# Mutations in a minibinder against a TerB family protein

The target was a TerB family tellurite resistance protein from Sodaliphilus pleomorphus: MIDSNLFNSHEKAVVVSLLIEMANVDDNVAFEELVTTNNIFARLGIDRDTFETGRALDTKYAIEAVKAMTDEQKIVLGKLLVEVIDADDKVTHAELALLNHICRQSGIDVILNKKEEKSPTEKSEKTRK

The starting design was a 93-residue minibinder: MTLKRELYPARRSLFIKFILQAFDIADGYAQLLAELGISDPNDPIYKELIRMRDEEIKALARYYEQEYKKQKPKLEPRAAIRRAAGGEDDDDQ

Binder helix 1 laid F15, I16, F18, I19, L20 and F23 against a largely hydrophobic surface that included target I20, L34, F41 and F51. Binder D24 and D27 formed salt bridges with target R48. Binder helix 2 covered target F31, and both helices reached the target loop spanning V25 to A30.

All structures and outcomes described here were computed, and none was measured experimentally. Each variant was made from the working design, the best up to that point, and compared with it.

## Helix 1 and the hydrophobic surface

The predicted effect of A34E on binding was null. Neither alanine nor glutamate at this helix 1 position made steady contact with the target, so the new charge had no evident partner. A contact between binder L3 and target T59 disappeared without apparent cost. The starting design was kept.

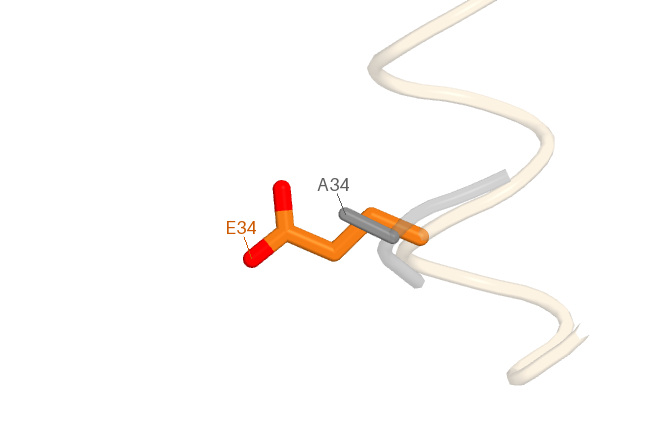
Close-up of A34E, with the old side chain gray and the new one orange; target residues, blue in these close-ups, were too distant to be drawn. Dashes in these pictures mark polar contacts in a single prediction; some don't hold up in repeat predictions, and the text doesn't count them.

The binder with R5Q and F15L, both in helix 1, was a predicted hit comparable to the working design. Glutamine gave up the salt bridge from R5 to target E21. F15 had rested against target I20, A23, N24, L34 and T37, whereas the smaller leucine reached only I20 and L34. This hydrophobic contact may have sufficed, perhaps helped by a new backbone hydrogen bond between binder R12 and target N24. Neither mutation was retained.

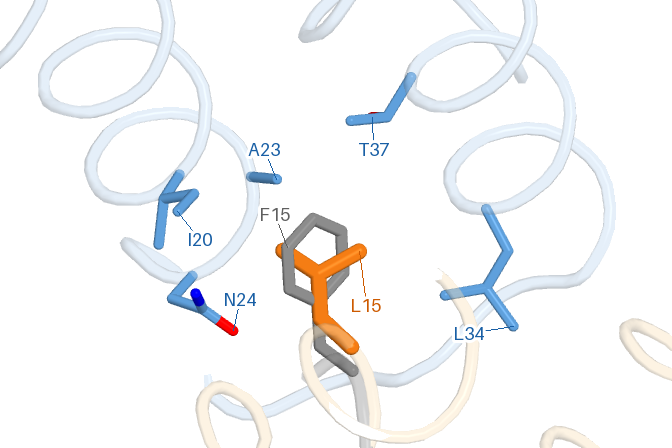
Close-up of F15L with target I20, A23, N24, L34 and T37.

## Along helix 2

Bearing E65R, the binder was predicted to bind the target far less strongly. E65 had packed against target F31 and hydrogen-bonded to its backbone, despite lying near the like-charged target E32. Arginine kept the packing but not the bond, and contacts from binder K58 to target F31 and from binder R11 to target V29 were also lost. The long, positive side chain may have disturbed the fit of its neighbors, and the mutation was discarded.

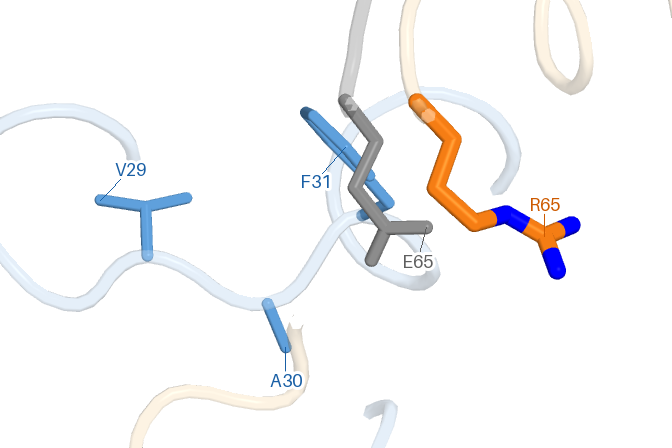
Close-up of E65R with target V29, A30 and F31.

In comparison to the working design, the binder carrying P77A showed a predicted gain in affinity. Neither residue at position 77 contacted the target steadily. Elsewhere, binder Y8 left target D27 to hydrogen-bond with target E21 and lie against N24, while binder K72 gained a salt bridge to target D27. Proline lacks a backbone amide hydrogen, so alanine may have helped indirectly by regularizing helix 2. This variant became the working design.

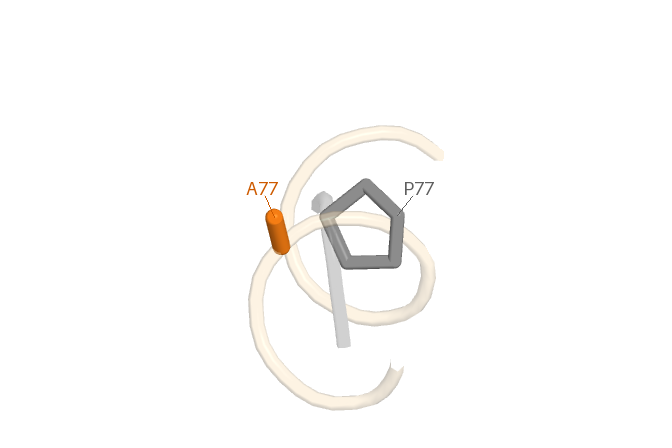
Close-up of P77A, with no target residue near enough to be drawn.

Once Y64H was made, the modelled interaction with the target was preserved. Tyrosine had only grazed target V29 and L34, and histidine grazed L34 alone, so the larger ring probably contributed little. The salt bridge from binder K72 to target D27 was lost, but so was a like-charge approach of binder E76 to the same residue. Y64 was kept.

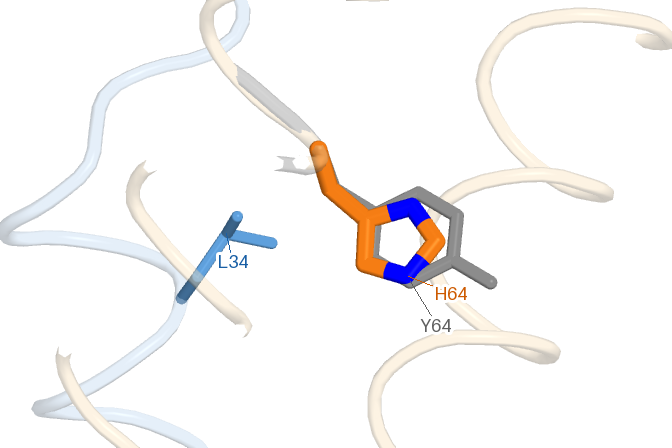
Close-up of Y64H with target L34.

E65D had no appreciable effect on predicted binding. The shorter aspartate still touched target F31 but lost the backbone hydrogen bond and the packing against target A30. Binder K58 also left F31. Because E65R had shed that bond and the K58 contact too, those losses alone were unlikely to explain its penalty; arginine's size or charge was a more plausible cause. E65 stayed in place.

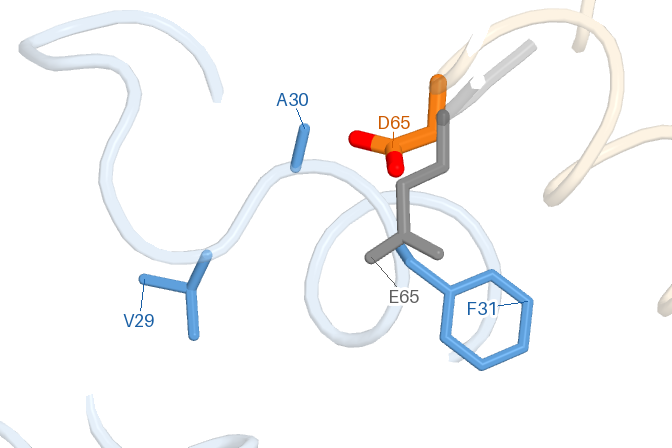
Close-up of E65D with target V29, A30 and F31.

## The target loop and its surroundings

With P9R in helix 1 and E88G in the terminal loop, the binder was a stronger predicted hit than the working design. Neither position made steady target contact before or after. However, binder R11 gained a salt bridge to target D27, and binder Y68 shifted its hydrogen bond from that residue's backbone to its side chain. Removing another helical proline may have positioned R11 better, although the two mutations were not tested separately. Both were carried forward.

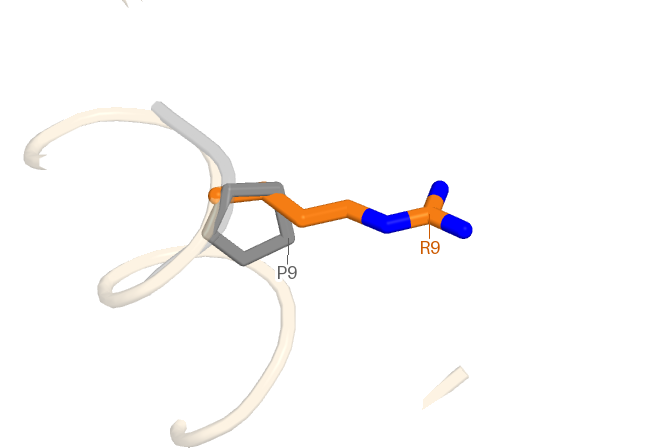
Close-up of P9R, with no target residue near enough to be drawn.

Bearing R11M and A61R, the binder was expected to bind much less strongly. R11 had lain along target D26 to V29, hydrogen-bonding to the backbone of N24 and D26 and pairing with D27. Methionine, unable to reproduce these polar contacts, packed only against target N24 and V29.

In helix 2, arginine at 61 kept alanine's contacts with target F31 and L34 and added V35. However, binder K58 and R62 lost contact with target F31, and binder E65 lost its hydrogen bond there. A bulky, charged residue may have crowded this hydrophobic patch, but the penalty could not be assigned to either mutation alone. Both were discarded.

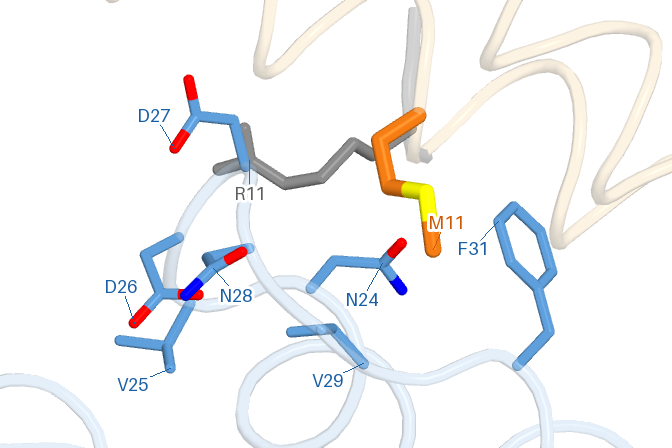
Close-up of R11M with target N24, V25, D26, D27, N28, V29 and F31.

Relative to the working design, the combination of F18Y and K72L showed a predicted loss of affinity. Tyrosine in helix 1 touched target L34 and N38, as phenylalanine had, while leucine in helix 2 abandoned the salt bridge from K72 to target D27. Binder R11 and Y68 also lost their polar contacts with that aspartate's side chain. This collective loss may have mattered, since the K72 bridge had vanished harmlessly with Y64H, though a cost from the added hydroxyl remained possible. Neither mutation was kept.

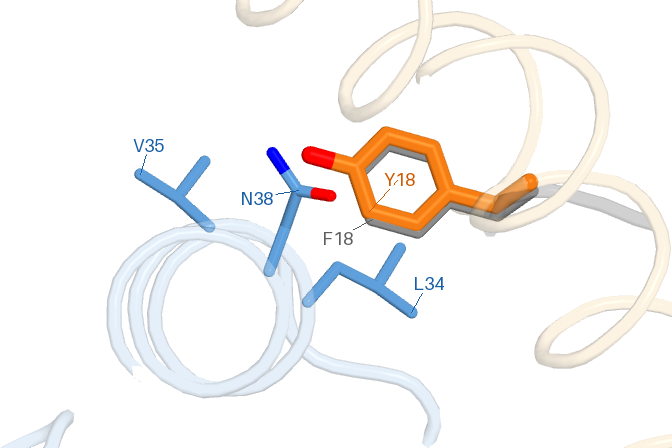
Close-up of F18Y with target L34, V35 and N38.

## Contacts around target F31, L34 and R48

After K58S was introduced, the interaction was predicted to hold at its previous level. Serine at this helix 2 position still touched target F31, suggesting that lysine's length and charge were dispensable. The working design was unchanged.

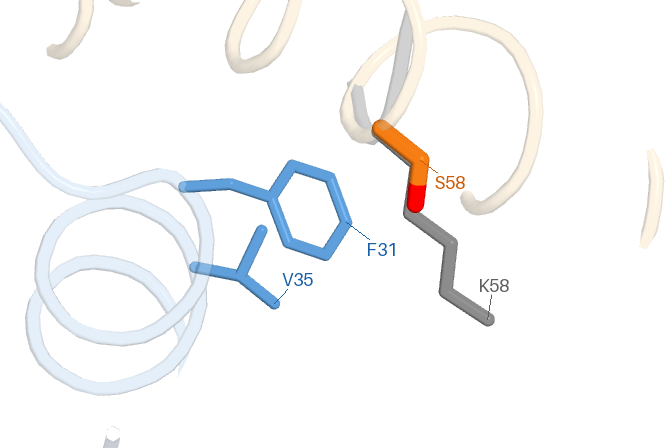
Close-up of K58S with target F31 and V35.

The computed effect of F15H on binding was neutral. Histidine retained packing against target I20, L34 and T37, lost it against A23 and N24, and formed hydrogen bonds to N24 and T37. These polar residues at the edge of the patch plausibly compensated for a less hydrophobic ring. The mutation was not adopted.

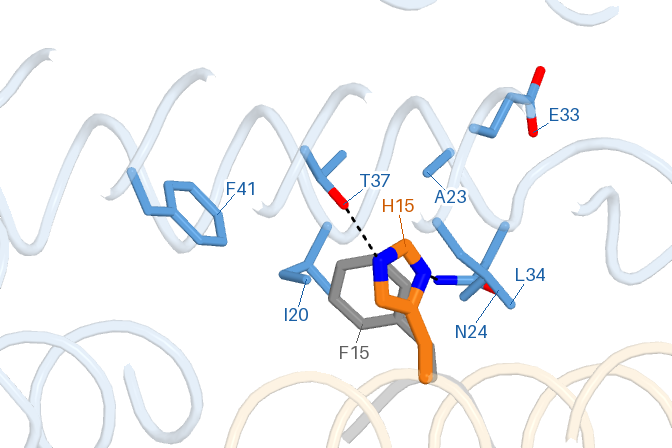
Close-up of F15H with target I20, A23, N24, E33, L34, T37 and F41.

The F15M binder was predicted to be a hit on a par with the working design. Flexible, nonpolar methionine covered target I20, A23, L34 and T37, giving up only N24. Every residue tried here had reached target I20 and L34, which suggested that covering them mattered more than aromaticity. F15 was retained.

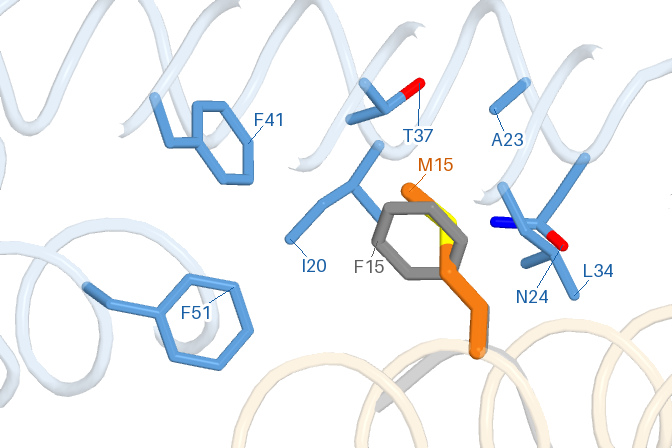
Close-up of F15M with target I20, A23, N24, L34, T37, F41 and F51.

Carrying D24E and Q66R, the binder bound with essentially unchanged strength in the model. The longer glutamate in helix 1 only brushed target R48, where aspartate had formed a salt bridge. Position 66 in helix 2 had no steady target contact with either side chain. Binder D27 remained paired with R48 and may have made the lost bridge redundant. Both mutations were set aside.

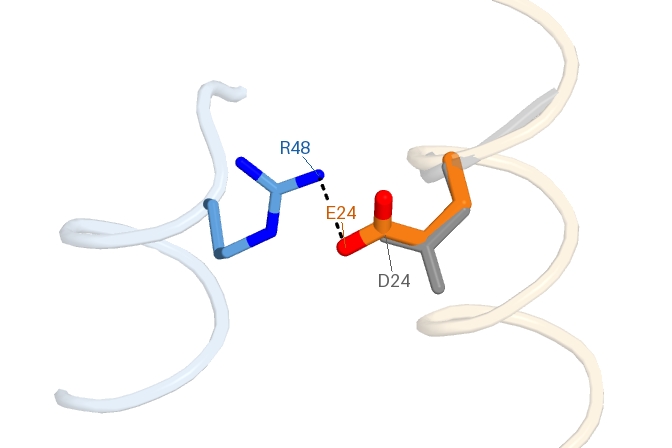
Close-up of D24E with target R48.

Compared with the working design, R62L produced no change in predicted affinity. Leucine lay against target F31 as arginine had, and binder E65 gained contact with target V29. Nonpolar contact, rather than charge, therefore seemed to be the role of this helix 2 position. R62 was kept.

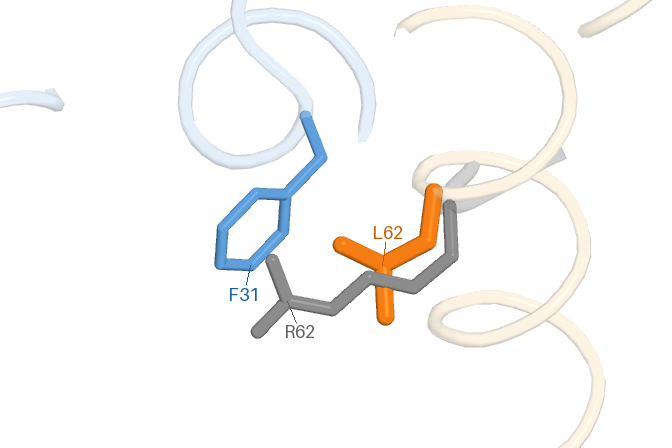
Close-up of R62L with target F31.

## Side chains flanking the target loop

Once R11A and E65Q were made, predicted binding was maintained. Alanine touched target D27 and N28 but lost all of arginine's polar contacts, and binder Y68 and K72 also lost their bonds to target D27. In their place, binder K4 formed a salt bridge with target D27, binder L7 packed against it, and binder L14 reached target V29.

Glutamine at 65 kept the hydrogen bond to the backbone of target F31, added packing against A30 and removed the like charge near E32. These gains may have offset the losses. R11 was thus replaceable in this context, casting some suspicion on A61R in the earlier pair. The working design was retained.

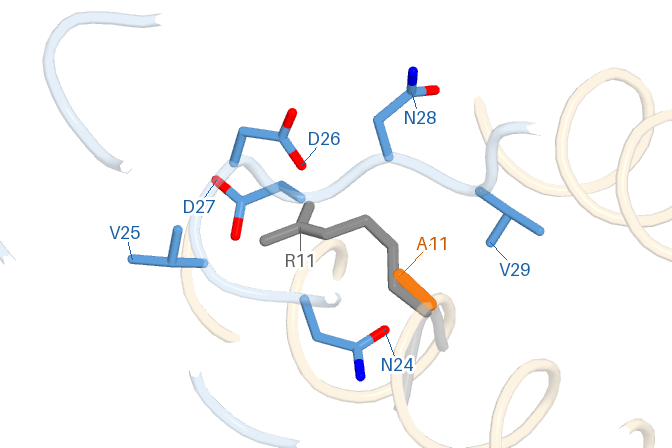
Close-up of R11A with target N24, V25, D26, D27, N28 and V29.

R62K had a negligible predicted effect on binding. Lysine kept the positive charge and the contact with target F31, consistent with an aliphatic stem serving as well as leucine had. It was not adopted.

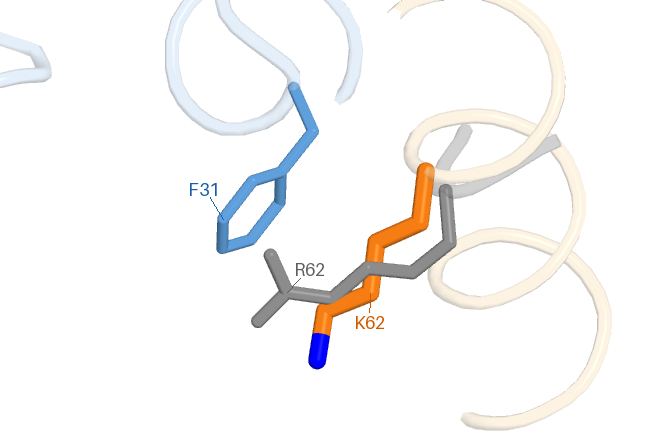
Close-up of R62K with target F31.

## The final design and its interface

The best design overall carried P9R, P77A and E88G: MTLKRELYRARRSLFIKFILQAFDIADGYAQLLAELGISDPNDPIYKELIRMRDEEIKALARYYEQEYKKQKPKLEARAAIRRAAGGGDDDDQ

It was predicted to bind far better than the start, with a confidently modelled interface, although none of the mutated residues contacted the target steadily.

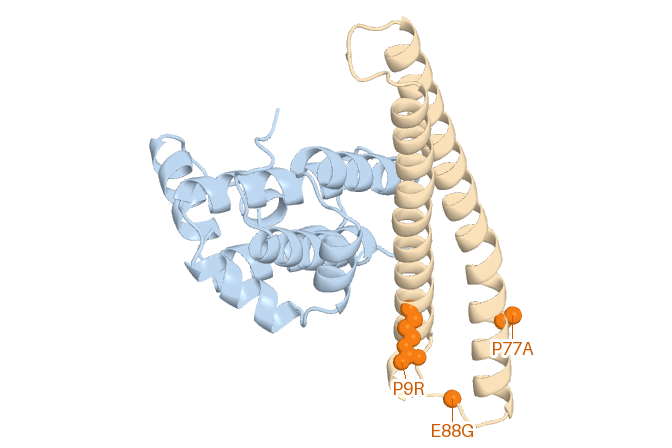
The final complex, with the target pale blue, the binder pale orange and the side chains that differ from the start shown as orange spheres.

The predictions favored a hydrophobic helix 1 face, with binder F15 and F18 over target L34 and binder I16, I19, L20 and F23 around target F51, although the latter group was never varied. Position 15 accepted leucine, methionine or histidine. Binder D24 and D27 supplied acidic partners for target R48, and the D24 bridge appeared dispensable.

At the target loop, the models favored positive or hydrogen-bonding partners for target D27, provided by binder R11, Y68 and K72, with some scope for substitutes. Around target F31, binder positions 58 and 62 were permissive, while 65 suited glutamate, aspartate or, alongside R11A, glutamine. Both predicted gains involved replacing a helical proline outside the contact surface. The predictions argued against arginine at 65 and against the pairs R11M with A61R and F18Y with K72L, both of which stripped polar contacts from the target loop.